# Greasy Helices, Charged Rims: A Minibinder on a Ferritin-like Protein

## The site and the starting design

A surface built from packed helices poses a mixed chemical problem. Its greasy side chains reward a binder that covers them closely, while the lysines and glutamates among them penalize a misplaced charge. A good partner has to satisfy both on the same few helical turns. The target here was a ferritin-like protein from Bacteroidales, possibly one domain of a longer chain. The binder was a minibinder of 93 residues.

Target sequence: MKNLEVIGLKKNKKVTDALHQLLADYHIYYANLRGYHWNIKGCGFFSMHAKFEELYDAASEEIDVIAERLLQLDEIPENKIDKLALQAKLTAKGQPEPSEEMIKDVMEDLKYIIAAVRHLVELTDEAGDTVTNDIMMGILPSLEKKVWMINAFRS

Starting design: GKSLLELAKGAKTVEELFAIIFKYVGEKQPDFKMELFFIALTIDEFDDEKFLEKFLKELEEYLKNNPNLSEEIKKLAEEVKEAVKEFLEKMNQ

Co-folded model of the target and the binder:
Amino acid sequence: MKNLEVIGLKKNKKVTDALHQLLADYHIYYANLRGYHWNIKGCGFFSMHAKFEELYDAASEEIDVIAERLLQLDEIPENKIDKLALQAKLTAKGQPEPSEEMIKDVMEDLKYIIAAVRHLVELTDEAGDTVTNDIMMGILPSLEKKVWMINAFRS
Amino acid sequence: GKSLLELAKGAKTVEELFAIIFKYVGEKQPDFKMELFFIALTIDEFDDEKFLEKFLKELEEYLKNNPNLSEEIKKLAEEVKEAVKEFLEKMNQ
Repeated sequence: MKNLEVIGLKKNKKVTDALHQLLADYHIYYANLRGYHWNIKGCGFFSMHAKFEELYDAASEEIDVIAERLLQLDEIPENKIDKLALQAKLTAKGQPEPSEEMIKDVMEDLKYIIAAVRHLVELTDEAGDTVTNDIMMGILPSLEKKVWMINAFRS
Repeated sequence: GKSLLELAKGAKTVEELFAIIFKYVGEKQPDFKMELFFIALTIDEFDDEKFLEKFLKELEEYLKNNPNLSEEIKKLAEEVKEAVKEFLEKMNQ
């Protein structure tokens, strides 16, 4: 209420609900990437380990961006891991198979995340929430590029 | 069979090029396919030319940091570099 009043933006429940959902799903996406990182094996372990760290670090940064935007919209981002896991629609993976099965799982996670981000682009455009729209538009290209490369890998 | 360079001549996009590379390398050295994939996946360049240049740089760093790779993988890496360089040259025509 306080921040929204100062910036002249009306609270939009559809936008904040979707951001809360995205926050929960991004936590599961992040956790899955970390699990893949721990379990990846084979040739070039050191290089592959560092590359996976880049992926989950980027996801962690995006989590912070989403959470901070919720605070700016006078919402309280959920930080209890059990509640985030219950809300998320993405499935947490317990010992993911390395290699091709892991990439299939990443693609499924990206599908859900991209759809959620695209939905927020539409909702925020309708709501006149220009900053949230810009944040979502900023996240989307990197996610779609990953799908593009995964498609090439799986061809 | 055909060489990687011959197969890659049919690629019209970066996506097609990498699909060919991943299939060729994966049939010979599946673990190296995975390494190439992660190199490509983590490049945050959206311009095709800059993406390919960064990929070559990252692949060269990978080889430098892994001097004990098998001769088969080193040969595959050189084939991959040649295919990417040829694609870059065609882009600049």

The structures and the changes in binding alike were computed by a model that judges predicted interfaces; none was measured.

In the starting design, helices 2 and 3 of the binder did most of the work. They lay against two stretches of the target: the helix holding Met48, Lys51, Phe52 and Leu55, and the final helix, with Trp148, Met149, Ile150, Ala152 and Phe153. Binder helix 4 and the loop before it covered the edges. Each trial below changed the current lead, beginning with this design.

## The binder's central helices

Trial 1 made the substitutions A19M/F37E. The double variant was a far poorer predicted binder, and the starting design remained the current lead. Ala19, on helix 2, had rested on the target's Ala152. Phe37, on helix 3, had sat among the target's Ile103, Met149, Ile150 and Phe153. The model could not place the variant reliably, so no new contacts could be read. A negative charge in that greasy setting was probably costly, though A19M may have contributed.

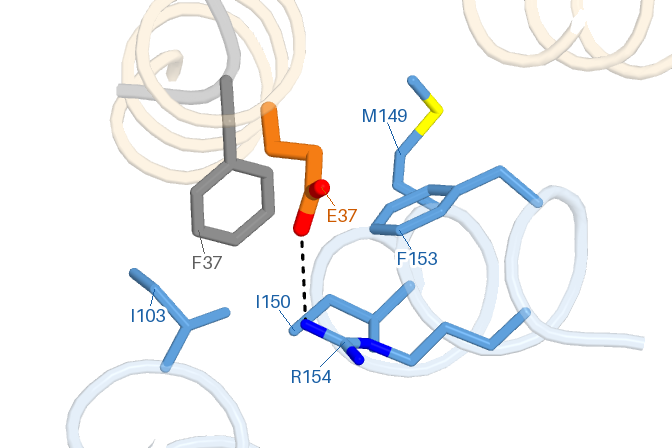
Close-up of F37E, with the old side chain in gray, the new one in orange, and target residues Ile103, Met149, Ile150, Phe153 and Arg154 in blue. These views use one predicted model apiece and draw its polar contacts as dashes; the text follows the consensus of the predictions, so the two can differ.

Trial 2 tested E15A/A40V, which was a poorer predicted binder than the current lead and was set aside. On helix 2, Glu15 had hydrogen-bonded to the target's Trp148 and touched Trp148 and Ala152; Ala15 kept only the contact with Trp148. On helix 3, residue 40 met the target's Met149 both before and after. The lost hydrogen bond may explain the decline, but the two substitutions were not separated.

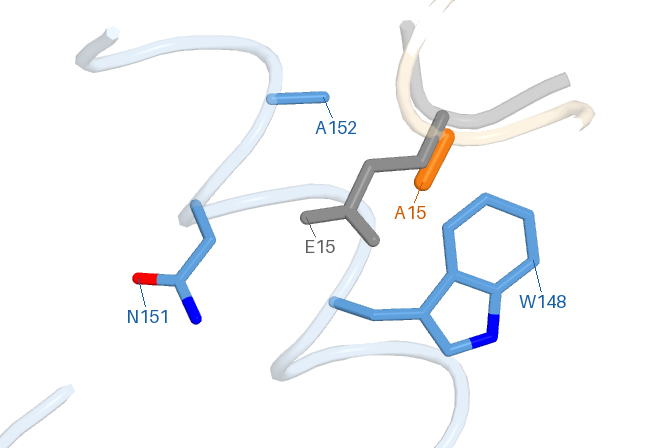
Close-up of E15A with target residues Trp148, Asn151 and Ala152.

Trial 3 paired E35F with F37W, both on helix 3. The pair was predicted to be strongly deleterious, and the lead was unchanged. The Glu35 side chain had hydrogen-bonded to the backbone of the target's Gly44 and had also touched Met48. Phe37 had filled its place among Ile103, Met149, Ile150 and Phe153 of the target. The variant had no dependable predicted placement. Tryptophan's extra bulk may have been hard to fit at position 37, but the loss of Glu35 could equally have mattered.

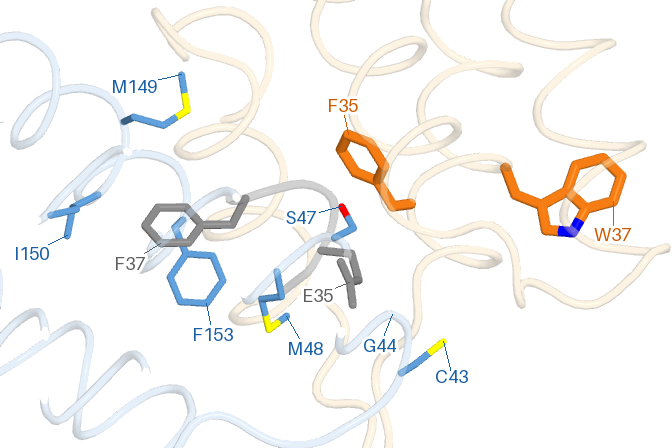
Close-up of F37W and E35F, laid onto the earlier design's pose, with target residues Cys43, Gly44, Ser47, Met48, Met149, Ile150 and Phe153.

Trial 4 brought F37W back, this time with E58K. Again the variant was a far poorer predicted binder, and it was not carried forward. Glu58, on helix 4, had formed a salt bridge with the target's Lys51, and a lysine there would instead have set two positive charges near each other. That repulsion is a plausible contributor, alongside the repeated change at position 37. The model gave no trustworthy pose from which to divide the blame.

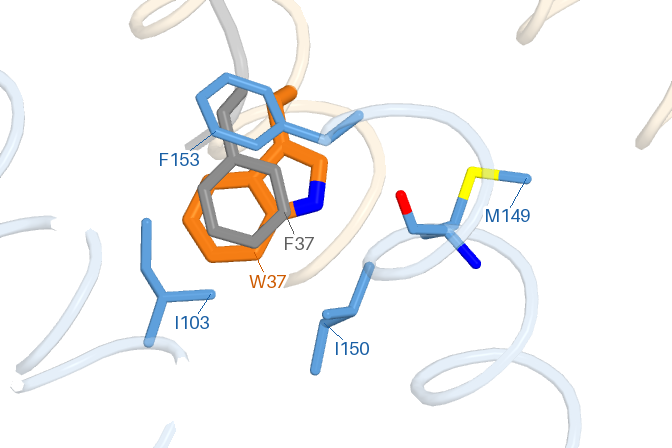
Close-up of F37W with target residues Ile103, Met149, Ile150 and Phe153.

## Helix 2, the loop and the target's final helix

Trial 5 combined A19V on helix 2 with F46P in the loop before helix 4. It was a better predicted binder and became the current lead, so Val19 and Pro46 were carried forward. Val19 kept the contact with the target's Ala152 and added one with Ser155. Pro46, by contrast, gave up the target's Pro141 and Ser142 and retained only a light touch on Lys145. The larger side chain at position 19 probably helped by covering more surface, though the pair was never split.

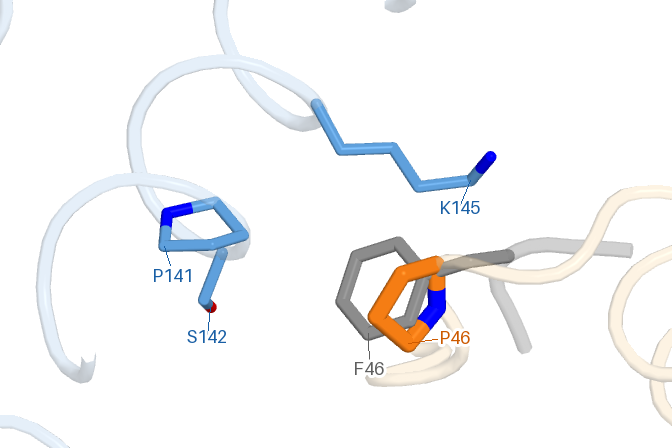
Close-up of F46P with target residues Pro141, Ser142 and Lys145.

Trial 6 introduced K23R/E35D. The pair was predicted to be neutral, and the current lead stood. Lys23, on helix 2, had rested on the target's Ser155, which Arg23 only grazed. Glu35 had hydrogen-bonded to the backbone of Gly44 and to Ser47; the shorter Asp35 made just glancing contacts with Cys43, Gly44, Phe45 and Met48. Both substitutions preserved charge, which may be why the thinner contacts carried no predicted penalty.

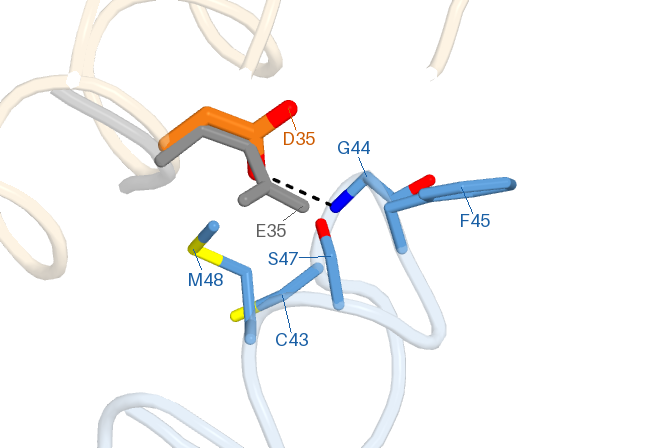
Close-up of E35D with target residues Cys43, Gly44, Phe45, Ser47 and Met48.

Trial 7 joined F18L on helix 2 to L41E on helix 3. This variant was a far poorer predicted binder and was dropped. Phe18 had lain against the target's Met149, and Leu41 against Lys146 and Ile150. No reliable pose emerged for the replacements. Glu41 might have been expected to attract Lys146, but its charge probably suited the greasy neighborhood badly. F18L could also have contributed.

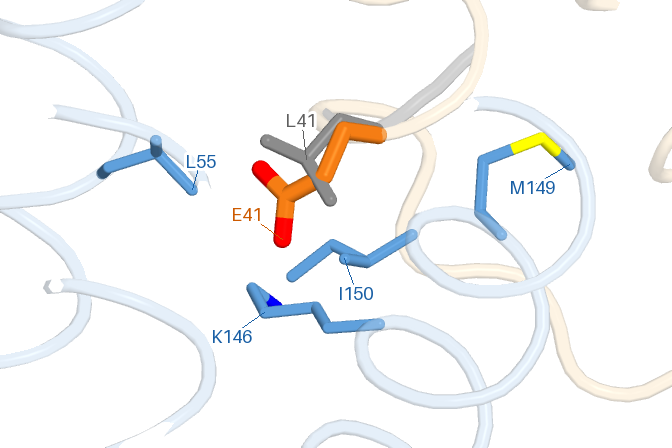
Close-up of L41E, laid onto the earlier design's pose, with target residues Leu55, Lys146, Met149 and Ile150.

Trial 8 made F38M on helix 3 and P46V in the loop. It was a better predicted binder, and Met38 and Val46 entered the current lead. Met38 reached the same target residues as Phe38 had: Met48, Lys51 and Phe52. Val46 now packed against the target's Pro141, where Pro46 had offered only a faint touch on Lys145. A salt bridge also appeared between the binder's Asp44 and the target's Lys146. The regained greasy contact at position 46 is a likely source of the gain, but F38M cannot be excluded.

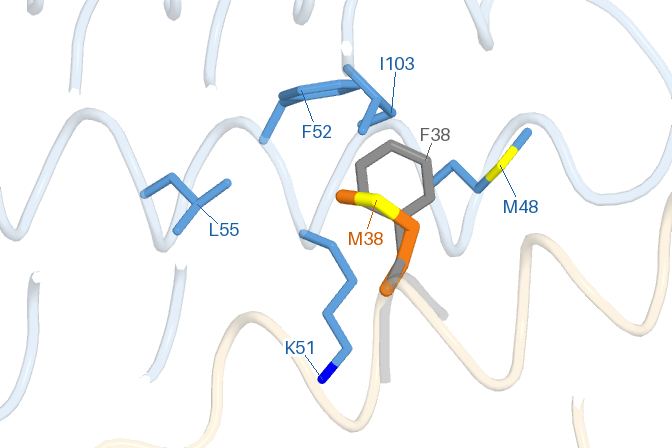
Close-up of F38M with target residues Met48, Lys51, Phe52, Leu55 and Ile103.

## Helix 3 and its neighbors

Trial 9 put V19A together with E35D. The result was a poorer predicted binder, and Val19 and Glu35 stayed in the lead. Ala19 still met the target's Ala152 but lost Ser155, while Asp35 exchanged a hydrogen bond with Ser47 for light touches on Cys43, Gly44 and Met48. Since E35D had been part of a neutral pair in an earlier lead, the smaller side chain at position 19 is the likelier cause, though not a proven one.

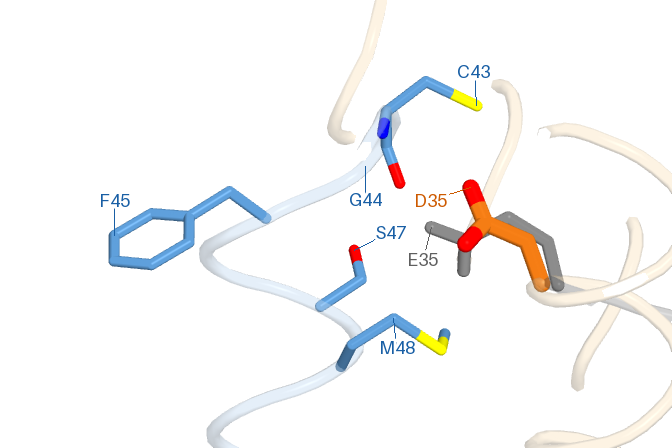
Close-up of E35D with target residues Cys43, Gly44, Phe45, Ser47 and Met48.

Trial 10 tried F18Y/T42A. The pair was predicted to be beneficial, and Tyr18 and Ala42 joined the current lead. Tyr18 remained on the target's Met149, as Phe18 had been. On helix 3, Thr42 had touched Lys51, Glu54 and Leu55 and hydrogen-bonded to Glu54. Ala42 kept Lys51 and Glu54 but lost Leu55 and the hydrogen bond. The binder's Glu58 also came close to the like-charged Glu54. These contacts do not explain the improvement.

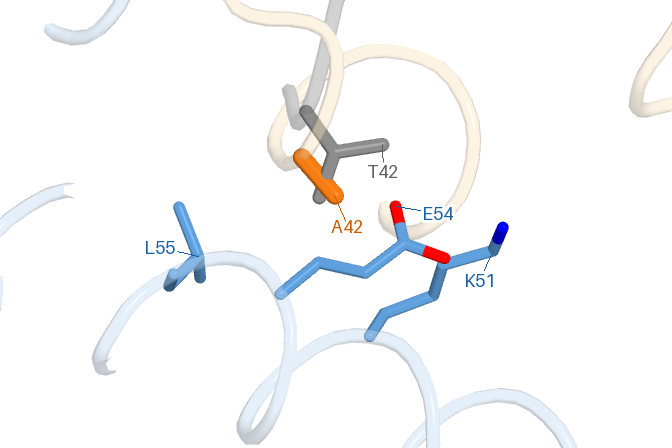
Close-up of T42A with target residues Lys51, Glu54 and Leu55.

Trial 11 enlarged one side chain and reshaped another with V19F/L41M. It was a poorer predicted binder, so the lead kept valine and leucine. Phe19 moved off the target's Ala152 and onto Ser155. Met41 held Lys146 and Ile150 and gained Met149, but it lost Leu55 and the hydrogen bond that residue 41's backbone had made to Lys146. Phenylalanine may simply have been too large to stay on Ala152; the share owed to L41M is unknown.

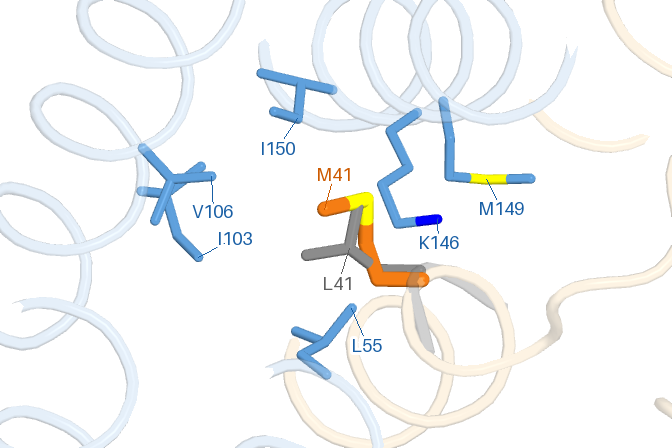
Close-up of L41M with target residues Leu55, Ile103, Val106, Lys146, Met149 and Ile150.

Trial 12 placed two positive charges in the binder with F22K/E35R. It was a far poorer predicted binder, and neither change was kept. Phe22, on helix 2, had covered the target's Met149, Ala152 and Phe153. Glu35 had rested on Gly44 and hydrogen-bonded to Ser47. The variant's position was too uncertain to interpret. A charged lysine was probably a bad match for the greasy patch beneath residue 22, although E35R may have added to the damage.

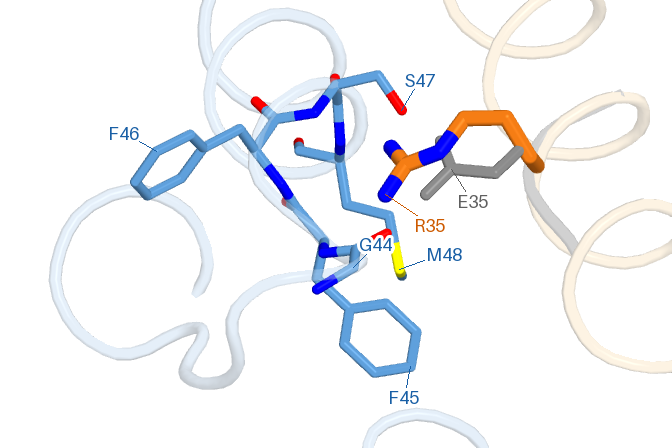
Close-up of E35R, laid onto the earlier design's pose, with target residues Gly44, Phe45, Phe46, Ser47 and Met48.

Trial 13 paired E35H with I43L, a loop substitution. Binding was predicted to be essentially unchanged, and the current lead was retained. His35 only brushed the target's Ser47 and Met48, without the former hydrogen bond, and Leu43 touched Lys146 as lightly as Ile43 had. Elsewhere, the binder's Asp44 lost its salt bridge with Lys146, and Tyr62 lost Ser47. The contacts do not show why these losses cost nothing.

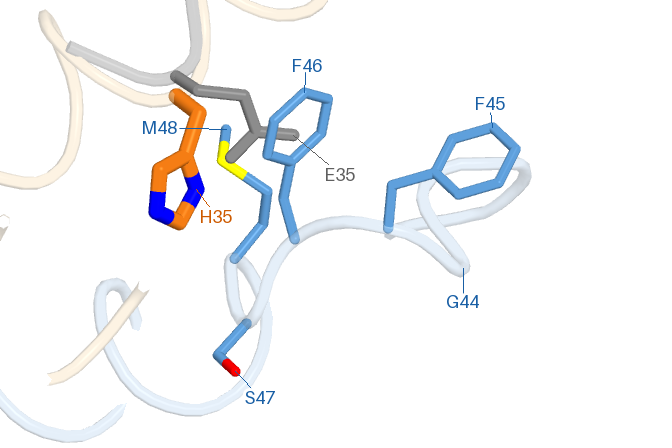
Close-up of E35H with target residues Gly44, Phe45, Phe46, Ser47 and Met48.

## Across helices 2 and 3

Trial 14 installed two tyrosines, V19Y/L41Y. The variant was a far poorer predicted binder and was rejected. Tyr19 left the target's Ala152 for Ser155. Tyr41 kept Leu55, Lys146 and Ile150 and added Met149, but lost its backbone hydrogen bond to Lys146. Asp44's salt bridge with Lys146 vanished too. More contacts at position 41 therefore did not mean better predicted binding; the bulk of the two rings may have disturbed the fit.

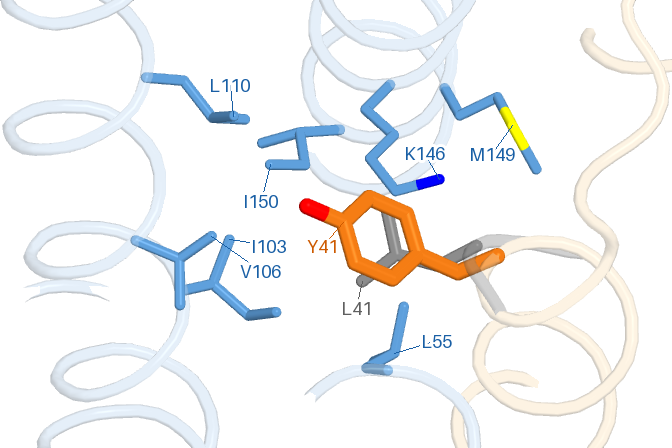
Close-up of L41Y with target residues Leu55, Ile103, Val106, Leu110, Lys146, Met149 and Ile150.

Trial 15 altered helix 3 twice, with F37V/L41W. It was predicted to be strongly deleterious, and the lead did not change. Phe37 had touched the target's Ile103, Met149, Ile150 and Phe153, and Leu41 had touched Leu55, Lys146 and Ile150. The replacements could not be located with confidence. One side chain became smaller and the other larger, so a poorer fit is a reasonable inference, with no way to apportion it.

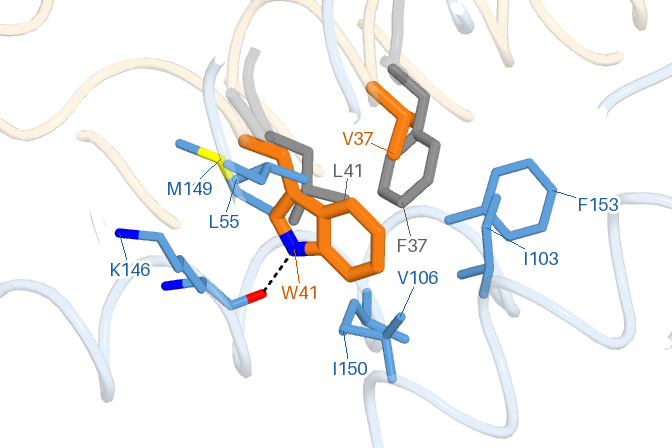
Close-up of L41W and F37V with target residues Leu55, Ile103, Val106, Lys146, Met149, Ile150 and Phe153.

Trial 16 replaced two greasy residues with polar ones, L41T/V46Q. This was a far poorer predicted binder, and both original residues stayed. Leu41 had served the target's Leu55, Lys146 and Ile150, while Val46 had covered Pro141. The predicted arrangement was again too uncertain to show what replaced those contacts. Reduced greasy character at both positions probably hurt, but their separate effects remain unknown.

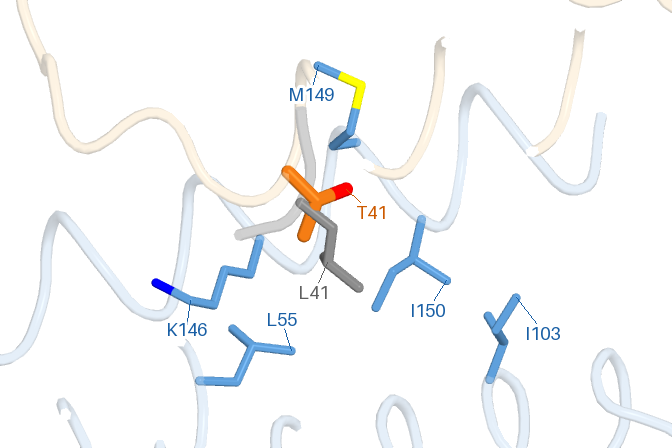
Close-up of L41T with target residues Leu55, Ile103, Lys146, Met149 and Ile150.

Trial 17 changed two phenylalanines, F22L/F37H. It was a far poorer predicted binder, and the lead kept both. Leu22 still reached the target's Ala152 and Phe153 but lost Met149. His37 kept Met149, Ile150 and Phe153 but lost Ile103. Tyr18 gained Trp148 and Ala152, evidently without compensating. Histidine's greater polarity may have suited the greasy site poorly, and the smaller Leu22 may also have mattered.

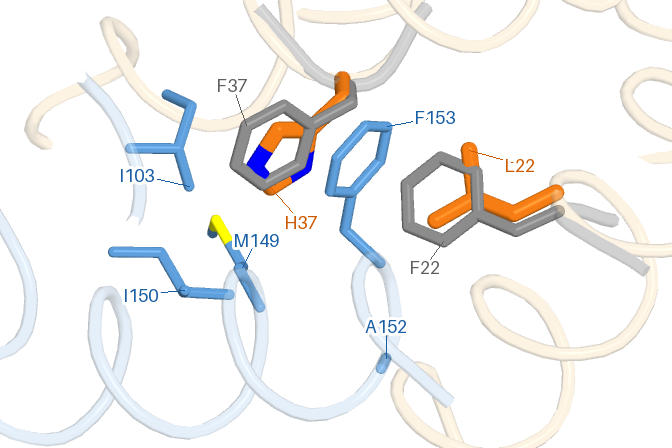
Close-up of F37H and F22L with target residues Ile103, Met149, Ile150, Ala152 and Phe153.

Trial 18 made D31F/L36T on helix 3. The pair was a better predicted binder, and Phe31 and Thr36 were carried forward. Asp31 had made no steady contact in the current lead; Phe31 packed against the target's Phe45 and Phe46. The binder's Glu35 also gained Phe45, and Tyr62 and Asn66 gained Phe46. Position 36 had no steady target contact before or after. An aromatic side chain beside two phenylalanines probably helped, though any effect of L36T is hidden.

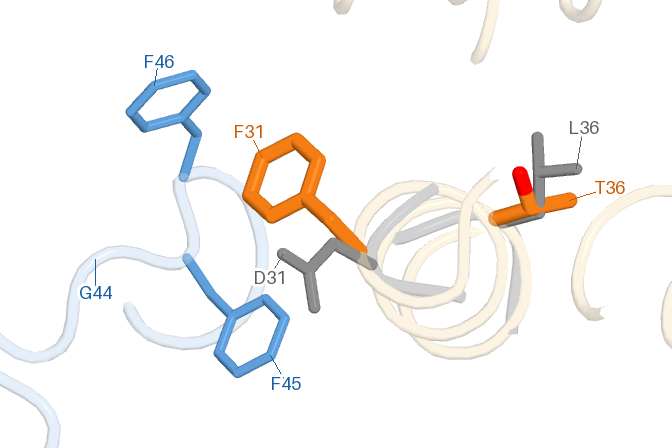
Close-up of D31F and L36T with target residues Gly44, Phe45 and Phe46.

## The complete interface

The lead after trial 18 was the best design overall, and was a far better predicted binder than the starting design. It carried F18Y, A19V, D31F, L36T, F38M, T42A and F46V.

Final design: GKSLLELAKGAKTVEELYVIIFKYVGEKQPFFKMETFMIALAIDEVDDEKFLEKFLKELEEYLKNNPNLSEEIKKLAEEVKEAVKEFLEKMNQ

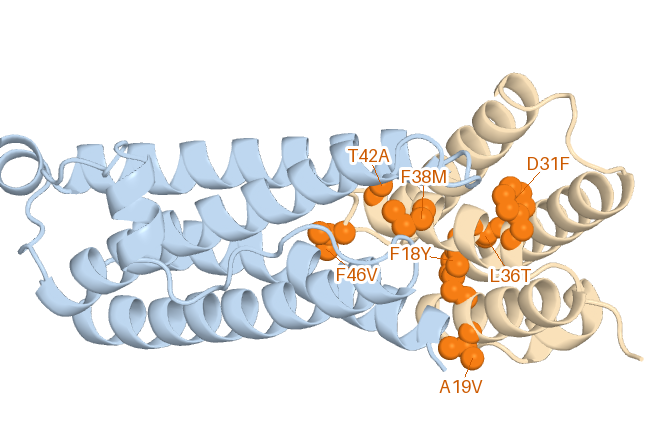
The whole final complex, with the target in pale blue, the binder in pale orange, and the side chains that differ from the start shown as orange spheres.

## What this target wants from a binder

The predictions favored a greasy core on binder helices 2 and 3. Phe37 faced the target's Ile103, Met149, Ile150 and Phe153, and glutamate, tryptophan, valine and histidine there all appeared in far poorer variants. Phe22 belonged to the same core; lysine and leucine fared badly. Leu41 was favored over glutamate, methionine, tyrosine, tryptophan and threonine. Each of these substitutions had a partner, so the patterns are consistent but not isolated.

Position 19 seemed to want a medium-sized greasy side chain. Valine arrived in a better pair, while alanine, methionine, phenylalanine and tyrosine all occurred in poorer ones. Position 18 accepted phenylalanine or tyrosine against the target's Met149. Met38 and Val46 arrived together in an improvement, as did Tyr18 and Ala42, so their individual merits remain open. Near the target's Phe45 and Phe46, an aromatic residue at position 31 looked favorable, with the caveat that L36T came with it.

Around this core, acidic side chains matched the target's lysines: in the final model, Asp44 paired with Lys146, Asp48 with Lys145, and Glu58 with Lys51. The Asp44 bridge was lost in one neutral variant, so it may not be essential. Glu35 hydrogen-bonded to Ser47 and to the backbone of Phe46 and Ser47, yet aspartate and histidine each appeared in a neutral pair, which suggests some tolerance there.

The predictions advised against charge at positions 22, 37 and 41, and against oversized side chains at position 19. They also cautioned against counting contacts alone, since some variants gained contacts and were still predicted to bind less well.